# Side-chain substitutions in a minibinder against a Stutzerimonas STAS domain-containing protein

The target is a STAS domain-containing protein from Stutzerimonas: MSEVNKRTCVPLEGPLTIYTAADSKAALLPLIQPELELEFDLTLVDEVDCAGLQLLILAGREAKRLGGQLILTHHSPAVIAALELSGLGSVLGNPSANGQLAGEAS

The starting design is a minibinder of 69 residues: HLSPEEIADKVYDSVIEEVGEEKLSSETKRVLKAKKKLFIRFLKKNGIPDDKAMQELYDIGVDMARAMN

In silico complex, binder last:
Amino acid sequence: MSEVNKRTCVPLEGPLTIYTAADSKAALLPLIQPELELEFDLTLVDEVDCAGLQLLILAGREAKRLGGQLILTHHSPAVIAALELSGLGSVLGNPSANGQLAGEAS
Amino acid sequence: HLSPEEIADKVYDSVIEEVGEEKLSSETKRVLKAKKKLFIRFLKKNGIPDDKAMQELYDIGVDMARAMN
């Protein structure tokens, strides 16, 4: 019925940290639907820690499992720094669709 | 008292034990170790979070590890 590559953009609100991750998981994971391209707009995510990255990785794998994908956009400096420190940028998706495209690639 | 590194190692080991080491791919273990680096930094900066926050970090970590396999 609908096109296979439907895309929904969700602006994430506030920090993704050990103290907010459970609430964020409860709000965000139900938004993952079969064959959906789900975009998380990270403009307002100005703080992220290990729990936040775990949540993003979990969400990405759930989206993939259901035949869709998770796309992260507008990576804040805090998110970029966390990905660089951990080396987890490649796990959260292809750089051509993600993060560095929001500010400037390369 | 345990150092940030020892605390992070215990969490890592507990996730491995909970999921079952034989069920974890090399990629999943690599991600858990990378996440551990961030957790160590968090502990050095902020100290040990309360039990509820620790449990939630652990639970999401287990869920992530299972989803990656």

The site is mostly helical. One target helix supplies Cys50, Ala51, Leu53, Ile57 and Leu58, with the polar Gln54 among them and Arg61 farther along. It is flanked by Ile18, Tyr19, Ala21, Ala22 and Lys25 on one side and by Leu85, Ser86 and Leu88 on the other. The starting binder covers this surface with its second and third helices and the loop between them.

Every structure and every effect on binding described here comes from computation, not from experiment.

Round 1. If the binder is given Leu57His, it is predicted to bind the target more strongly. Like leucine, this third-helix histidine lies against target Ile18, Cys50 and Ala51 and has a backbone hydrogen bond to Gln54. It also makes a second hydrogen bond to Gln54, and satisfying that amide without giving up packing probably explains the gain. This variant becomes the current lead.

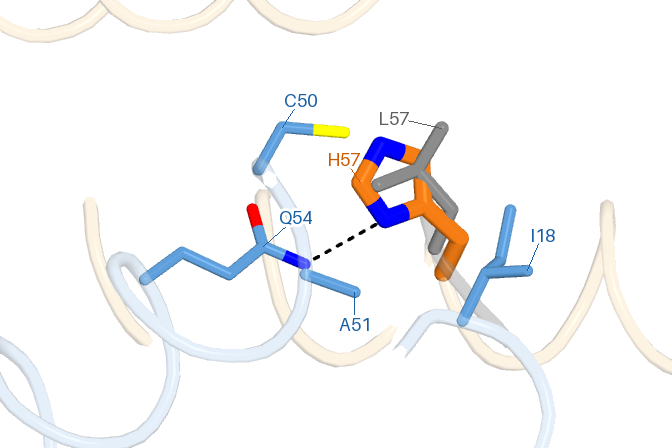
Leu57His beside target Ile18, Cys50, Ala51 and Gln54, with the old side chain gray, the new one orange and target residues blue. Each close-up shows one of several predicted models, with close polar atoms joined by dashes; the description keeps to bonds found in a majority of the models.

Round 2. Once Arg41Thr is made, the modelled interaction stays about as strong as in the current lead. Arginine in the second helix touches target Leu85, whereas the shorter threonine has no lasting partner. That contact appears dispensable, but a tie does not displace the lead, so Arg41 stays.

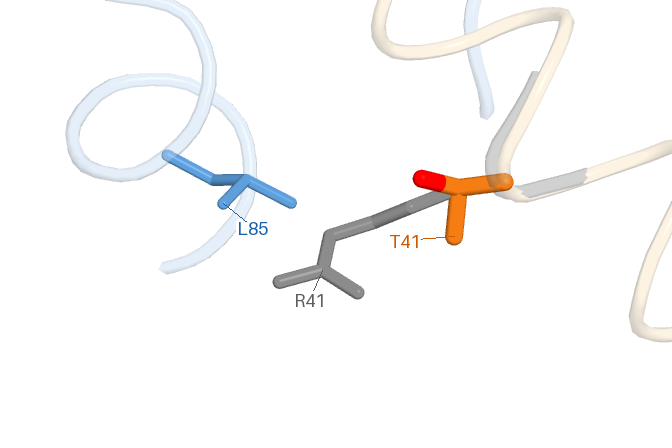
Arg41Thr beside target Leu85.

Round 3. Predicted binding strength for the Asp50Asn variant seems level with the current lead. Neither side chain at this binder loop position keeps in contact with the target, which may be why removing the charge matters little. Asp50 stays.

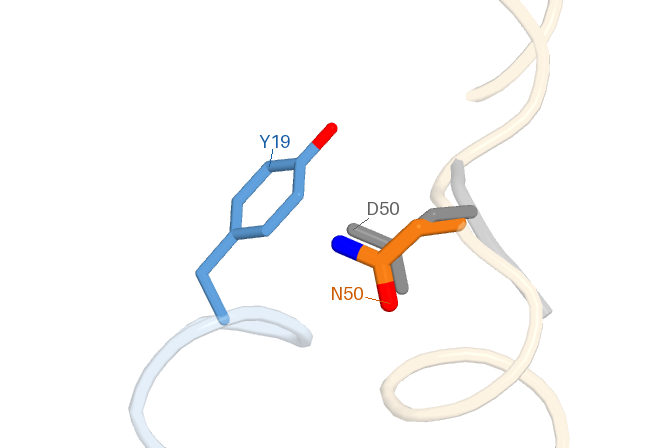
Asp50Asn, shown with target Tyr19.

Round 4. Against the current lead, the Ile60Tyr variant loses heavily on predicted affinity. Isoleucine in the third helix fits against target Ala21, Lys25 and Gln54, but tyrosine keeps only Lys25. Despite some new contacts elsewhere, binder His57 loses its added hydrogen bond, and binder Glu27 loses a salt bridge to target Arg61. The rigid ring is probably too bulky here, and it is discarded.

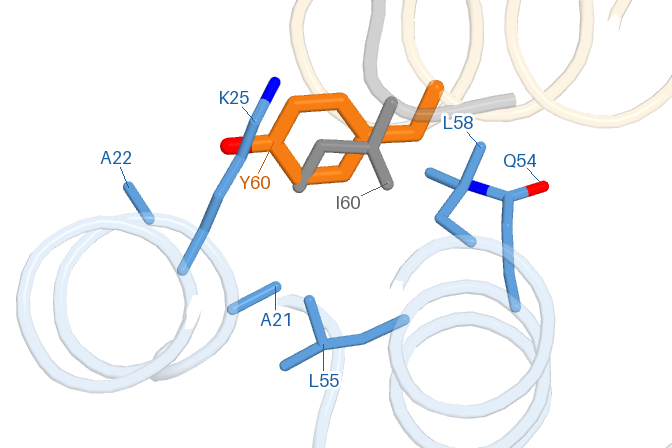
Ile60Tyr among target Ala21, Lys25, Gln54 and their neighbours.

Round 5. If the binder instead carries Ile60Ala, it is expected to bind less strongly than the current lead. Alanine only grazes target Gln54 and misses Ala21 and Lys25, and the same hydrogen bond and salt bridge disappear. A methyl group seems too small to fill the space, so Ile60 stays.

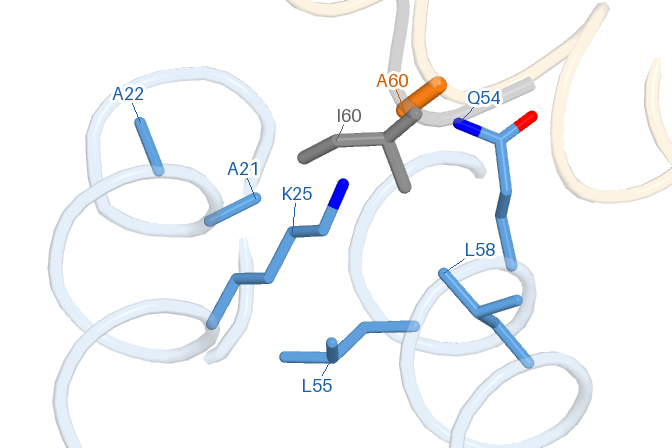
Ile60Ala, shown with target Ala21, Lys25 and Gln54.

Round 6. Once Ile60Met is made, the computed strength of the interaction is essentially preserved. Methionine keeps all of isoleucine's partners and also reaches target Leu55. Taken together, the variants suggest that this position needs a medium-sized nonpolar side chain. The lead is unchanged.

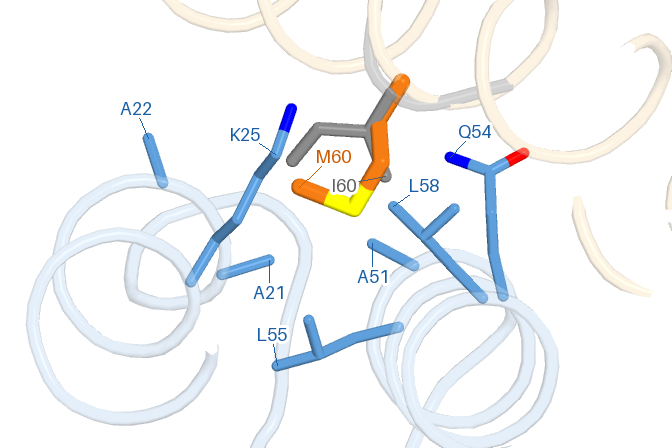
Ile60Met among target Ala21, Lys25, Gln54 and Leu55.

Round 7. Predicted binding strength for the variant with Leu38Trp and Met64Phe is far lower than for the current lead. In the second helix, Trp38 keeps target Cys50 and Leu53 but trades Ser86 for Asp49 and Ala82. In the third, Phe64 keeps target Gln54 and Ile57 but loses Leu58. The binder's Glu27 salt bridge also breaks. Larger rings may disturb the seating of the helices, although neither substitution can be blamed alone. Both are dropped.

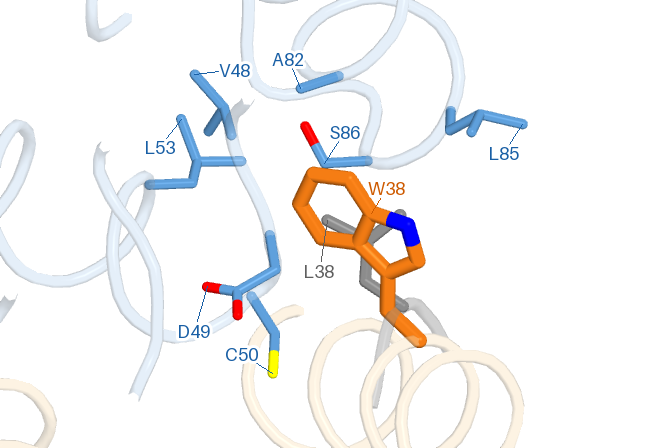
Leu38Trp, shown with target Asp49, Cys50, Leu53, Ala82 and Ser86.

Round 8. Against the current lead, the Lys35Leu variant wins on predicted affinity. Lysine in the second helix rests on target Cys50 and Gln54 and hydrogen-bonds to the latter. Leucine keeps the packing and adds target Leu88, while Tyr12 of the binder's first helix now supplies a hydrogen bond to Gln54. A likely reading is that leucine avoids burying a charge in largely nonpolar surroundings, with no polar partner left unsatisfied. Leu35 joins His57 in the lead.

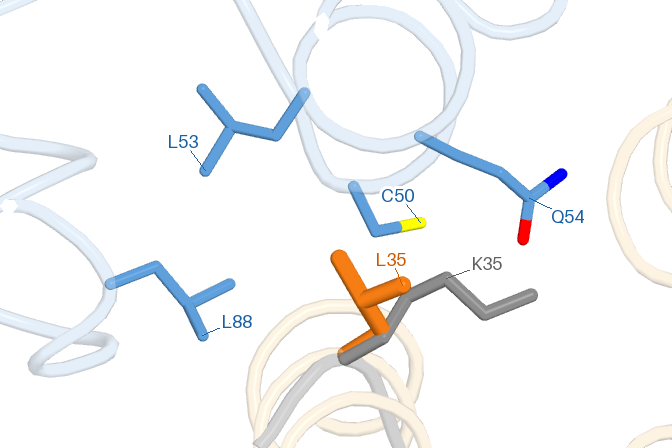
Lys35Leu among target Cys50, Leu53, Gln54 and Leu88.

Round 9. If the binder is given Ala67Ile, it is predicted to bind about as strongly as the current lead. Near the end of the third helix, alanine only brushes target Leu58, Arg61 and Glu62, whereas isoleucine leans on Arg61, Glu62 and Arg65. These charged partners may offer little reward for added hydrocarbon. Ala67 stays.

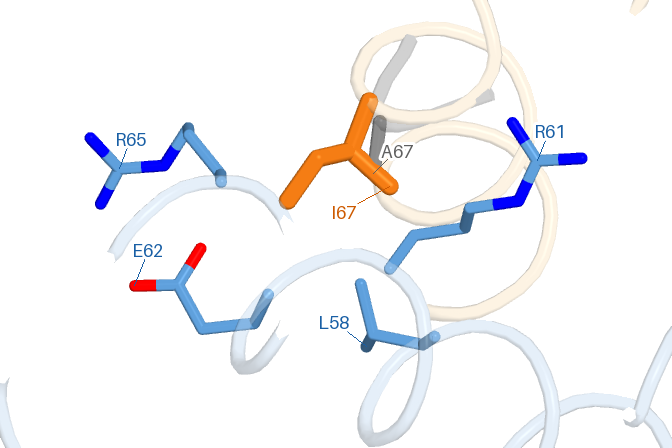
Ala67Ile beside target Leu58, Arg61, Glu62 and Arg65.

Round 10. Once Phe42Tyr is made, the modelled interaction remains on a par with the current lead. This second-helix ring still meets target Ile18 and Asp49 but leaves Tyr19, which gains a backbone hydrogen bond with binder Asp50. The changes may offset each other, and Phe42 is kept.

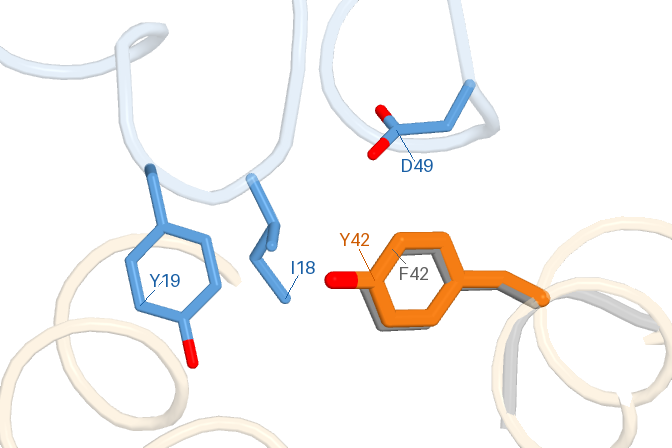
Phe42Tyr beside target Ile18, Tyr19 and Asp49.

Round 11. Computed binding strength for the variant with Val31Ala and Leu35Pro is lower than for the current lead. Ala31 keeps target Val91 but loses Leu88, while Pro35 keeps Cys50 and Gln54 and exchanges Leu88 for Leu53. Proline also lacks the backbone hydrogen needed for regular helical bonding. Uncovering Leu88 or distorting the second helix could explain the loss, but the effects cannot be separated. Neither substitution is kept.

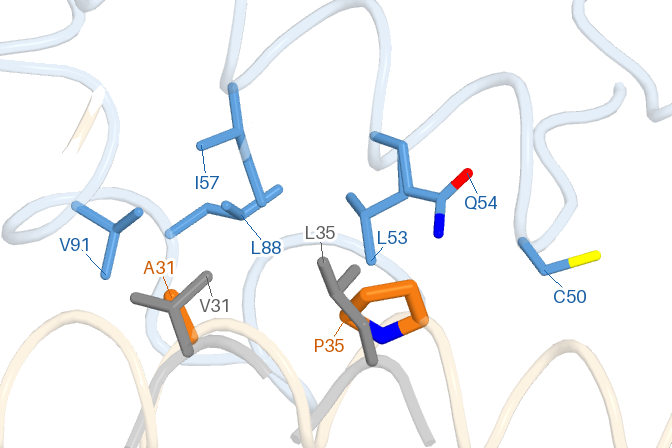
Val31Ala and Leu35Pro, shown with target Cys50, Leu53, Gln54, Leu88 and Val91.

Round 12. Against the current lead, the variant with Ala34Ile and Ala53Ile wins on predicted affinity. In the second helix, Ile34 meets target Ser86 and Leu88, as alanine does. In the third, Ile53 keeps target Tyr19 and adds Ile18. Fuller nonpolar packing on the flanks may outweigh the contacts lost between binder Leu35 and target Leu88 and between binder His57 and target Cys50. The credit belongs to the pair, and both enter the lead.

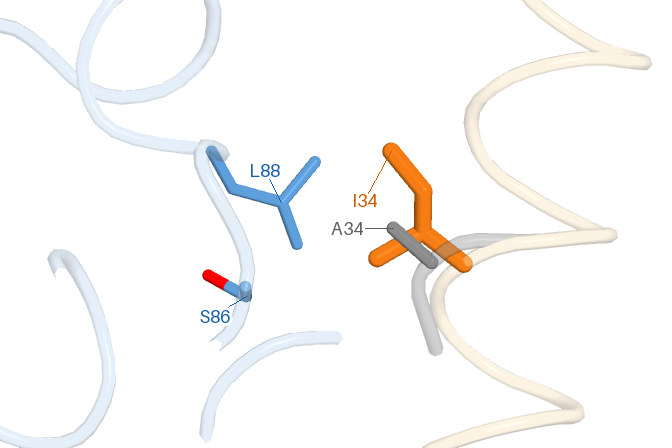
Ala34Ile beside target Ser86 and Leu88.

Round 13. If the binder carries Arg30Trp, it is expected to bind about as strongly as the current lead. Arginine in the second helix skims target Ser90 and Val91, while tryptophan settles against Leu88. Binder Val31 and Ile34 already cover that leucine, so the ring may be redundant. Arg30 stays.

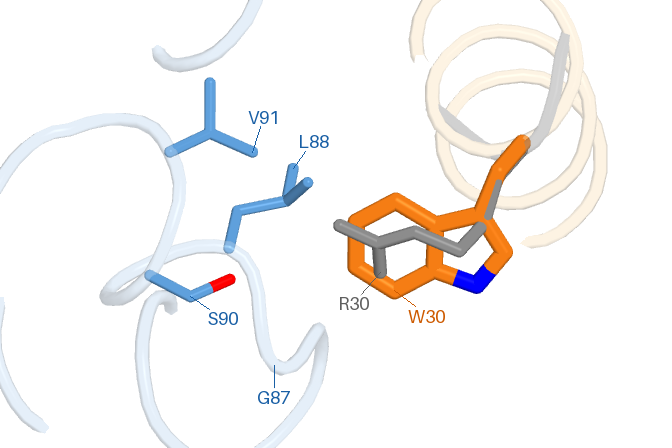
Arg30Trp, shown with target Gly87, Leu88, Ser90 and Val91.

Round 14. Once Glu56Gln is made, the predicted interaction holds at about the level of the current lead. Both side chains reach from the third helix to target Ala22, a contact that seems not to need a negative charge. Glu56 stays.

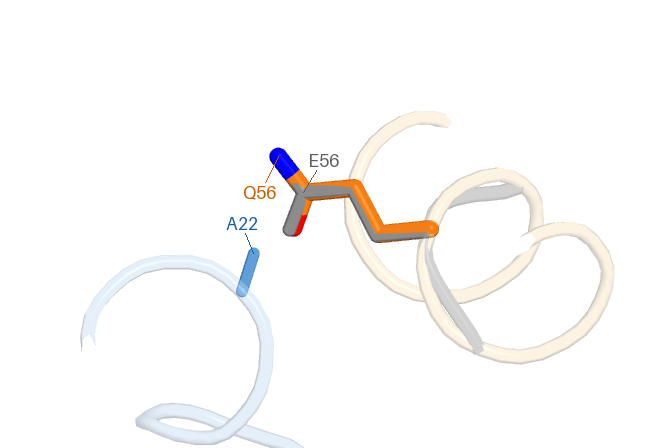
Glu56Gln beside target Ala22.

Round 15. Modelled binding strength for the variant with Phe39Leu and Glu56Lys seems level with the current lead. In the second helix, Leu39 keeps target Cys50 but loses Ile18, and binder His57 regains Cys50. Lys56 still touches target Ala22 despite the reversed charge. The pair appears tolerated, though opposing effects could cancel, and it is not adopted.

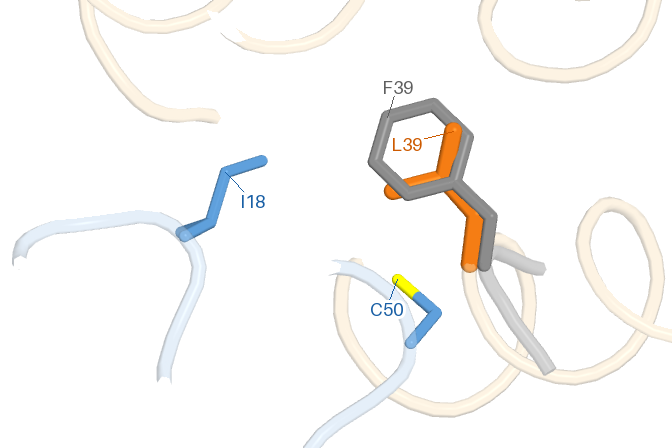
Phe39Leu beside target Ile18 and Cys50.

Round 16. Against the current lead, the Arg30Lys variant ties on predicted affinity. Lysine gives up arginine's faint contact with target Ser90 and Val91 and finds no stable replacement. As with tryptophan, the result suggests that this position contributes little. The lead is unchanged.

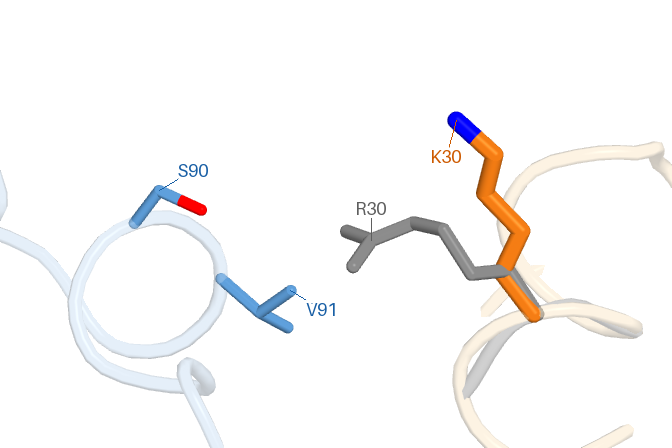
Arg30Lys, shown with target Ser90 and Val91.

Round 17. If the binder is given Leu38Ile and Met68Arg, it is predicted to bind about as strongly as the current lead. Ile38 keeps target Cys50 and shifts from Leu85 to Ser86. At the end of the third helix, methionine lies against target Ile57 and Arg61, with a backbone hydrogen bond to the latter, whereas arginine scarcely reaches Arg61. New hydrogen bonds to Arg61 from binder Thr28 and the Met64 backbone may compensate. Neither substitution is adopted.

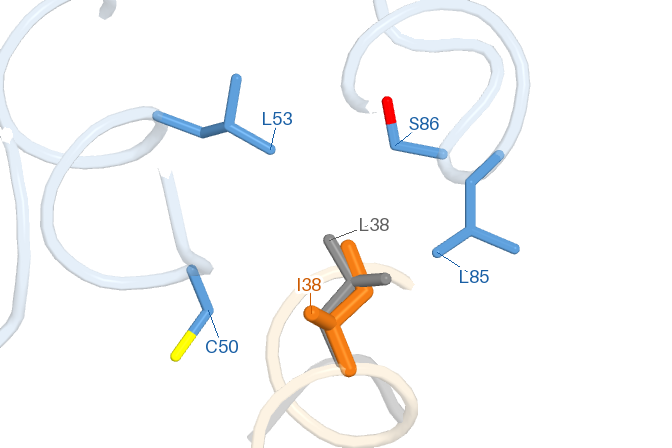
Leu38Ile among target Cys50, Leu53, Leu85 and Ser86.

The best design is the lead from round 12, which carries Ala34Ile, Lys35Leu, Ala53Ile and Leu57His. Its interface is modelled with confidence, and it is predicted to bind far more strongly than the starting design.

Its sequence is: HLSPEEIADKVYDSVIEEVGEEKLSSETKRVLKILKKLFIRFLKKNGIPDDKIMQEHYDIGVDMARAMN

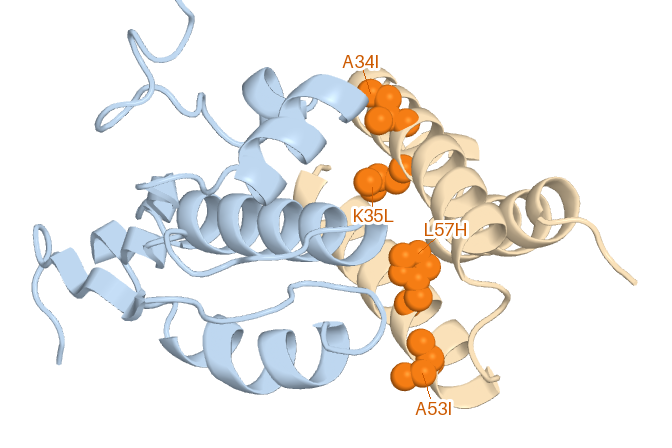
The whole final complex, with the target pale blue, the binder pale orange and the side chains that differ from the start as orange spheres.

The predictions favor a binder that surrounds target Gln54 with well-fitted nonpolar side chains while offering it hydrogen bonds, here from His57 and Tyr12. At the centre, they favor leucine over lysine at binder position 35, and isoleucine or methionine at 60. On the flanks, they favor the isoleucine pair at 34 and 53, facing target Leu88 and the Ile18–Tyr19 loop respectively. Binder Val31, Leu38, Phe39, Met64 and an aromatic ring at 42 extend the packing, while Glu27 and Asp63, which are never varied, form salt bridges with target Arg61 and Lys25.

The substitutions tried at binder positions 30, 41, 50, 56 and 67 make little predicted difference, even when they add contacts. The changes to avoid, on these predictions, are tyrosine or alanine at 60, large rings at 38 and 64 together, and proline at 35 combined with alanine at 31.